# Side-chain swaps in a minibinder against Peptidase U35

The starting design is a 63-residue minibinder whose two helices lie against Peptidase U35 from *Pseudorhodoferax*. Every structure and outcome here is computed, with no binding measurements behind it.

Target, possibly one domain of the protein: MSEQSDTVTIEGIASTPTVDKAGDVVIPTGAKFSLPMPLLLSHKHDMPVGKVVYACPTARGIPFTARLPRIKSPGVLKSRVDEAIDSLQSGLIAACSVGFTAISSRTKRLPGGGTEYSEWSWHELSLCTVPMNSEAVITSVKAMGPASTAAHLSPELIHQIKLANFRASRVGVPLVGLAPRTGVKLLDARR

Starting binder: GNRGMSRRERFRERAERILDQLERQMESLQEQMKKSKDDEMFEELEEVFELAMRLYPQVHGLL

Predicted starting complex, target first:
Amino acid sequence: MSEQSDTVTIEGIASTPTVDKAGDVVIPTGAKFSLPMPLLLSHKHDMPVGKVVYACPTARGIPFTARLPRIKSPGVLKSRVDEAIDSLQSGLIAACSVGFTAISSRTKRLPGGGTEYSEWSWHELSLCTVPMNSEAVITSVKAMGPASTAAHLSPELIHQIKLANFRASRVGVPLVGLAPRTGVKLLDARR
Amino acid sequence: GNRGMSRRERFRERAERILDQLERQMESLQEQMKKSKDDEMFEELEEVFELAMRLYPQVHGLL
């Protein structure tokens, strides 16, 4: 048995703009959230099993990545996370659902009786067996492989970071530094 | 602990800093997407966000 902590990575679609089982429509690009975000079991806030580390809202849906850490210390948390991982790996859990609160000024009544959420406050992603949105699914479960031995960024990855930084600079967001410090000299220029 | 950081340990710290920076970048992009009133600007922000999201697992896999 390895003494190193393992991490299981899952990928999937957190939501789409299709009509869900309650007749509601959740507009993906209206999600308001921060990362990382809790990954829960069945929307139970006292049952965390991991964290959503990415989510990329597009008009077609919200692809995401989440990580479930293996817990070393014996106890309820270890049992819960191990069970969640086993359920994902066996396929007993293959779906997910966003947990959110409505932004009341950004809702509309639909002709069929449901509600459209054009903006919504996204709090957590839950693993579930029966999702409200039938397109909200886990598409990949990757058990942790051997620990990396990498000691440098590949030239290709450096190139991709530089390209991403070029585009990020044009919209005025923080850059991913291949240099170590963020903003120290700029703070000296404050008024 | 060891008397100094190995080349591998220094690299892991660099990779963790890059992950922290990607998280901050994604947070800032989300904030700007909330303020965007222009479909072209929103799509540009979305594309940059998708790049950050694709970079994250590549960097995380180096830990």

Helix 1 follows two target loop stretches, placing F11 against target A150 to L153 and hydrogen-bonding through Q21 and Q25 to the backbone of target G177 and P174. Helix 2 touches both a target helix (Q160 to V171) and a target strand (Y54 to C56).

Residues belong to the binder unless marked as the target's. Each mutant is compared with the parent sequence, the best design so far.

## L62I and L63Y

The backbone of L62 hydrogen-bonds to target S148, which the terminal L63 only grazes. Predicted affinity is far lower. No reliable pose emerges, so contacts cannot explain the loss, and both swaps are dropped.

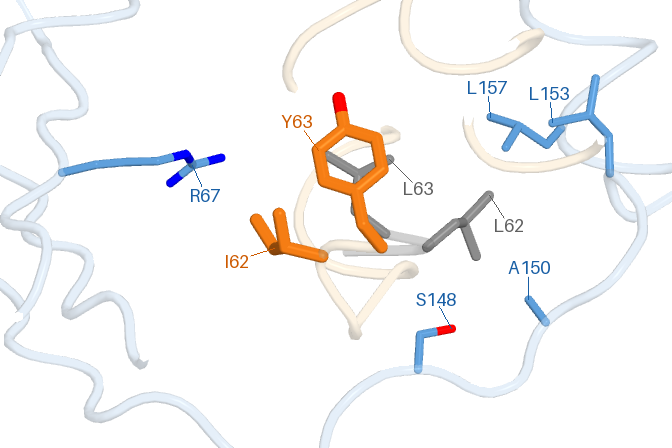
L62I and L63Y overlaid on the parent pose near target S148 and A150, with old side chains gray, new ones orange and target residues blue. Throughout, dashed lines are the polar contacts of just the one model drawn; a bond that most other predictions lack is treated as absent in the text.

## R7M and Q58M

R7 rests on target A151, and Q58 on target L157. Predicted affinity is essentially unchanged, so the parent sequence stays. M58 keeps its partner while M7 has no stable one, suggesting that the R7 contact contributes little.

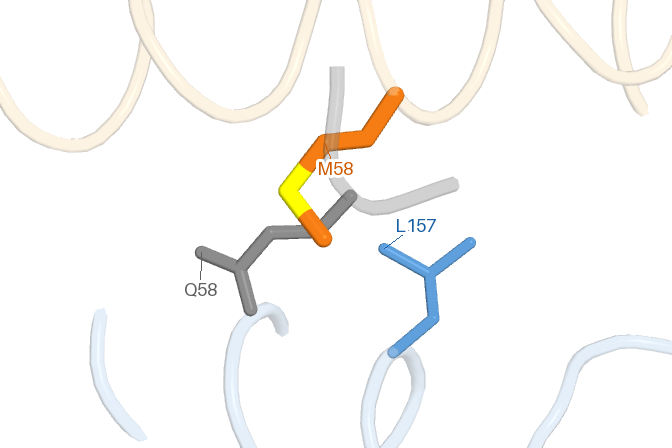
Q58M beside target L157.

## L22F and E46D

L22 leans on target V176, while E46 skims the target's P57 to A59 loop. The predicted effect is strongly negative, and neither swap is kept. The binder cannot be placed with confidence, leaving the effects of a larger ring and a shorter acid unresolved.

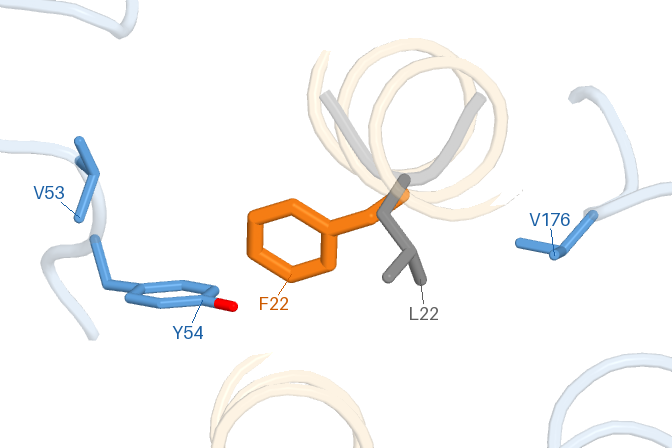
L22F overlaid on the parent pose near target Y54 and V176.

## Q25H and K34R

Q25 hydrogen-bonds to the backbone of target P174, and K34 touches target K32. This mutant has lower predicted affinity and is discarded. Its pose is uncertain, though histidine may be unable to reproduce the reach of glutamine's amide.

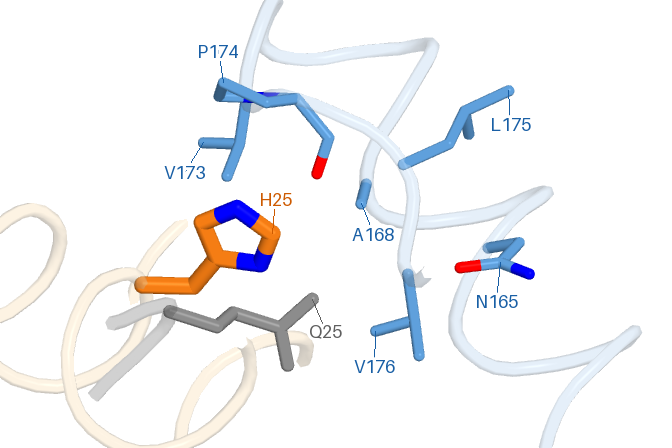
Q25H near target N165 and P174.

## F42R and E50L

In helix 2, F42 has no lasting target contact and E50 lies against target C56. Predicted affinity is higher, and both swaps enter the parent sequence. L50 stays on target C56, R42 brushes target T29, and Q30 gains a hydrogen bond to the backbone of target A55. Leucine plausibly suits the nonpolar cysteine better than a carboxylate does, although either swap could be responsible.

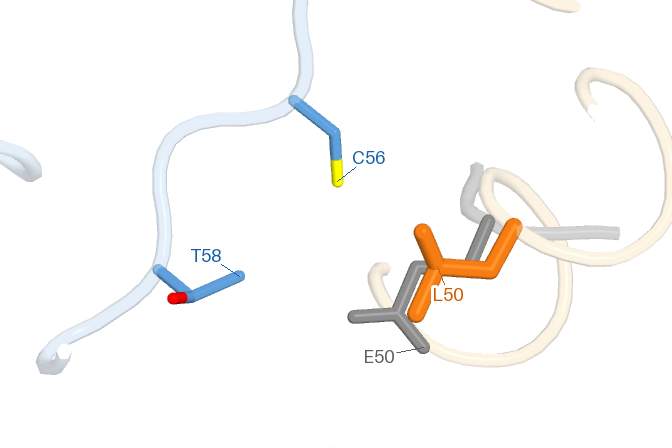
E50L beside target C56 and T58.

## M41Y and H60E

M41 grazes target V171, and H60 now only skims target R67 and M144. The predicted effect is positive, so both are carried forward. Y41 packs against target V171 and hydrogen-bonds to its backbone, while Q32 loses its bond there. E44 also gains contact with that valine, and E60 lightly touches target R67. Tyrosine's combination of ring and hydroxyl may help, as may an acid near arginine.

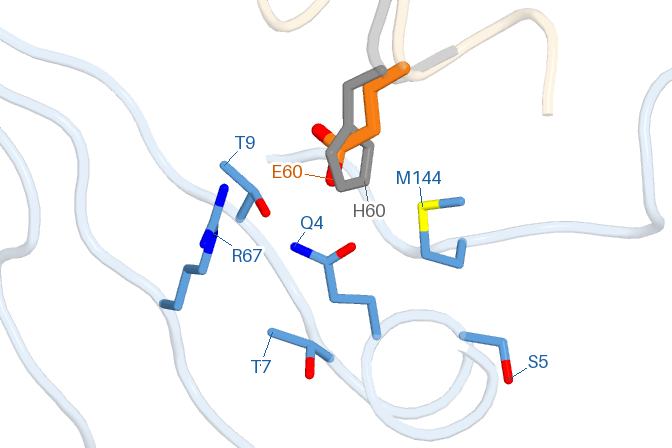
H60E near target T9, R67 and M144.

## E23V and L50F

E23 just reaches target Y54, while L50 sits against target C56 and P63. Predicted affinity comes out lower, and the parent sequence stands. V23 packs against target Y54, but F50 finds no steady partner, and R17 approaches the like charge of target R181. The ring may fit poorly where leucine sat.

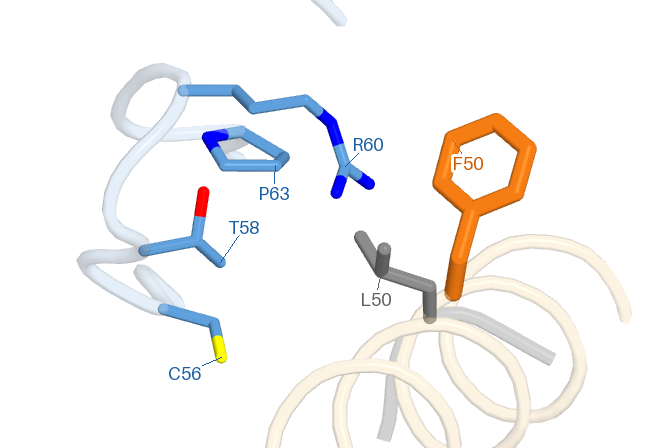
L50F near target C56 and P63.

## R42H and E44L

R42 brushes target T29. E44 forms salt bridges with target R167 and R170 and touches target V171. Predicted affinity is much lower, and the pair is dropped. H42 has no stable contact, while L44 rests on target R170 and V171. Losing the charge that paired with the arginines is the likeliest cost.

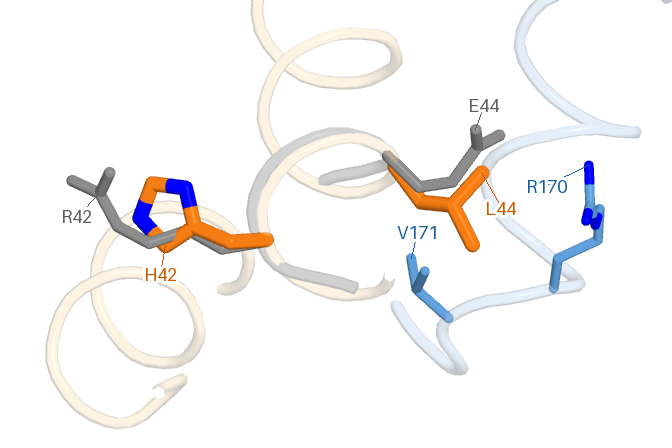
E44L and R42H with target R170 and V171, the old binder overlaid on the new pose.

## F11W and E23N

F11 spans target A150 to L153, and E23 grazes target Y54. A large negative predicted effect rules this mutant out. N23 remains peripheral, but W11 retains only target A151, and R8 loses its hold on target S148 to A150. The bulkier indole probably disturbs the fit along this loop.

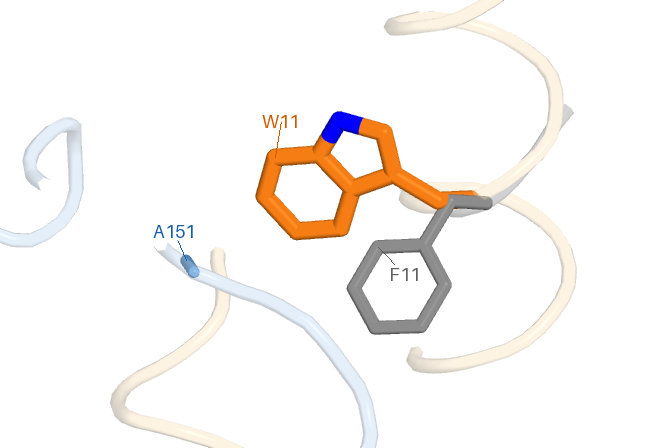
F11W beside target A151, the old binder overlaid on the new pose.

## Q21P and E44L

Q21 touches target V176 and bonds to the backbone of target G177, while E44 pairs with target R167 and R170. Predicted affinity is far lower, so neither swap stays. There is no dependable pose to inspect. Proline lacks a hydrogen-bond donor and may kink helix 1, compounding the removal of the acid.

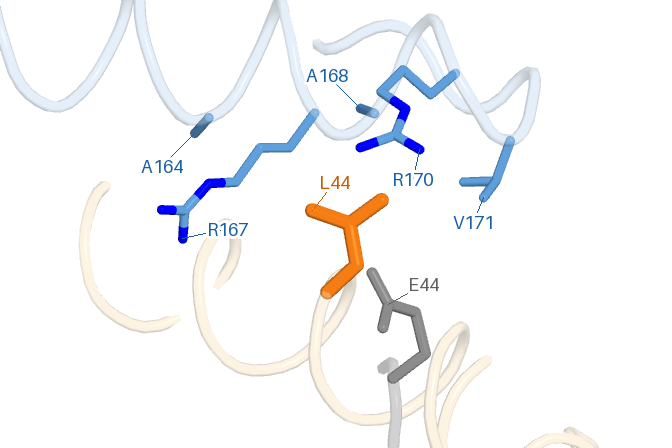
E44L near target R167, R170 and V171.

## R42Q and L45Y

R42 lightly touches target T29, and L45 lies on target V171. The mutant is rejected with much lower predicted affinity. Its placement is unresolved, so crowding by the larger tyrosine is only a guess.

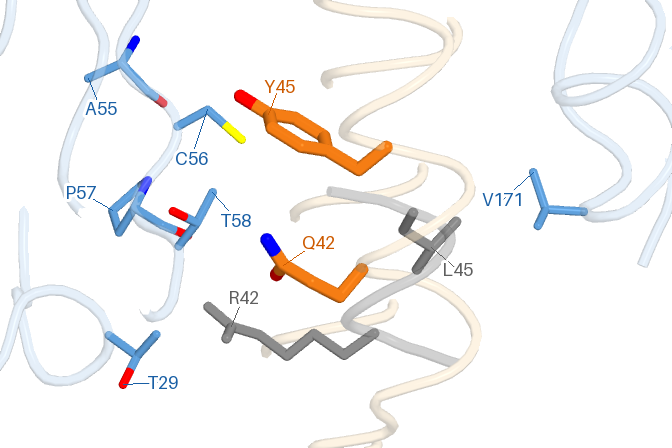
L45Y and R42Q overlaid on the parent pose near target T29 and V171.

## L29A and R54K

L29 rests on target V173, whereas R54 has no consistent partner. Here predicted affinity is higher, and both swaps are kept. A29 scarcely reaches that valine and K54 stays free, but V48 now meets target V173, and Q25 gains a hydrogen bond to target N165 and contact with target V176. The smaller alanine may let its neighbours settle closer, although E44 loses its bridge to target R167.

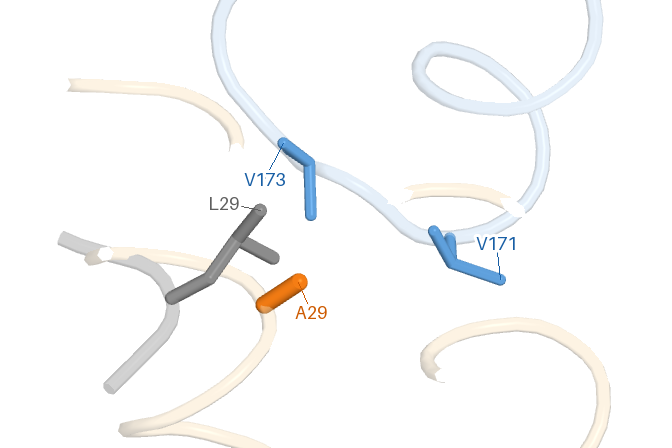
L29A beside target V171 and V173.

## M26I and S28N

M26 contacts target Y54, and S28 lies against target V173 and P174. The predicted effect is negative, leaving the parent sequence in place. Both new residues keep those partners, so local contacts offer no explanation. Farther away, R14 loses a hydrogen bond to the backbone of target L178.

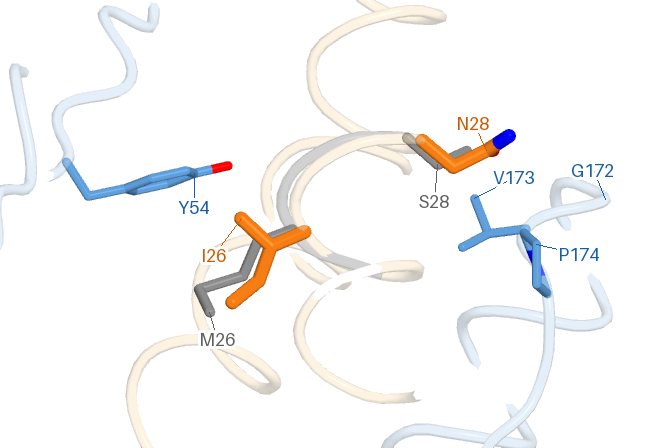
M26I and S28N near target Y54, V173 and P174.

## R14A and R42T

R14 bonds to the backbone of target L178, and R42 grazes target T29. Predicted affinity holds about level, and the swaps are not adopted. Neither replacement contacts the target steadily, suggesting that both arginines are dispensable.

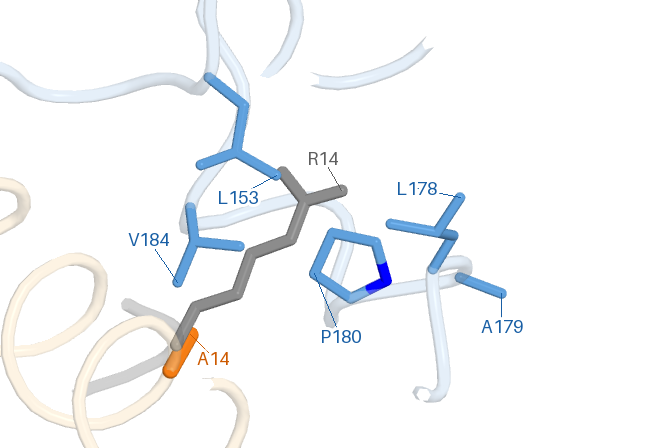
R14A near target L153 and L178.

## Q21Y and P57Y

Q21 engages target V176 and the backbone of target G177, while P57 just reaches target E11. With lower predicted affinity, this pair is set aside. Y57 packs against target T9, E11 and T65, but Y21 keeps its neighbours without the hydrogen bond, and Q25 loses its bond to target N165. The added packing may not repay those losses.

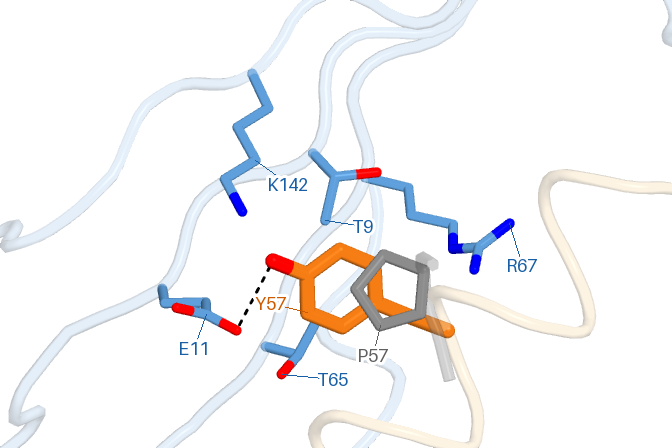
P57Y near target T9, E11 and T65.

## R14E and L22F

R14 hydrogen-bonds to the backbone of target L178, and L22 touches target V176. The predicted effect is positive, and both swaps are retained. F22 reaches both target I161 and V176, while E14 brushes target R181. Q25 trades several contacts for packing against target A168. Broader nonpolar contact and charge complementarity could both contribute. The earlier loss with L22F may therefore reflect E46D or the different parent sequence.

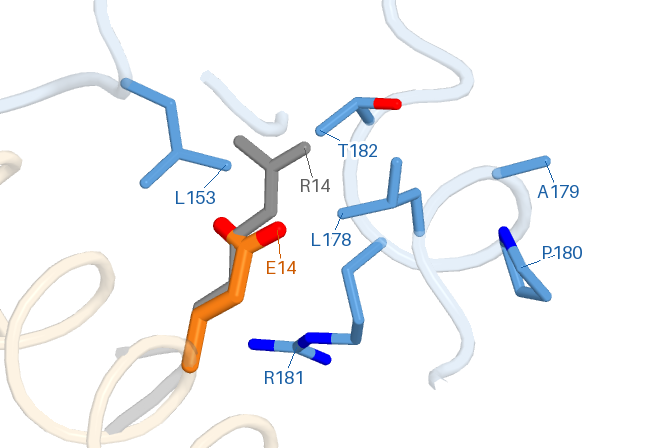
R14E near target L178 and R181.

## What the predictions favor

The best design carries R14E, L22F, L29A, M41Y, F42R, E50L, R54K and H60E, and its predicted affinity is far higher than the starting design's.

Final binder: GNRGMSRRERFREEAERILDQFERQMESAQEQMKKSKDDEYREELEEVFLLAMKLYPQVEGLL

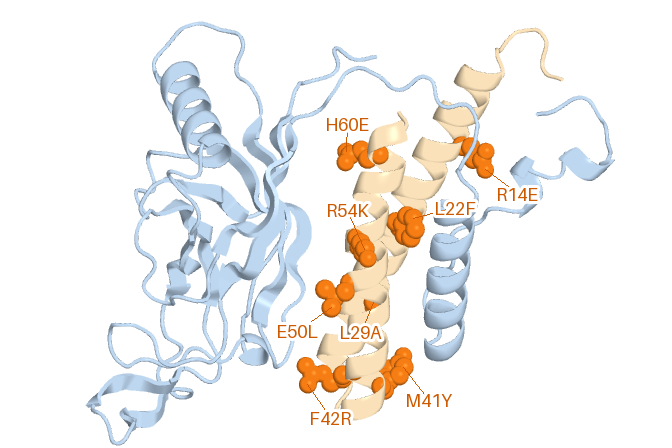
The final complex, with the target pale blue, the binder pale orange and side chains that differ from the start as orange spheres.

Because the swaps come in pairs, individual preferences are inferences. On helix 1, the predictions favor hydrogen-bond donors facing the target's loop backbone: R8, Q21 and Q25. They also favor phenylalanine at 11, against target A150 to L153, and at 22, against target I161 and V176, with a small residue at 29.

On helix 2, they favor Y41 and L45 around target V171, leucine at 50 against target C56 and P63, and acids at 44 and 60, which form salt bridges with target R170 and R67 in the final model.

The predictions argue against larger aromatics at 11, 45 and 50, proline within helix 1, and removing the amides at 21 and 25 or the charge at 44. Even mild-looking changes at 26, 28, 46 and the C-terminus deserve caution.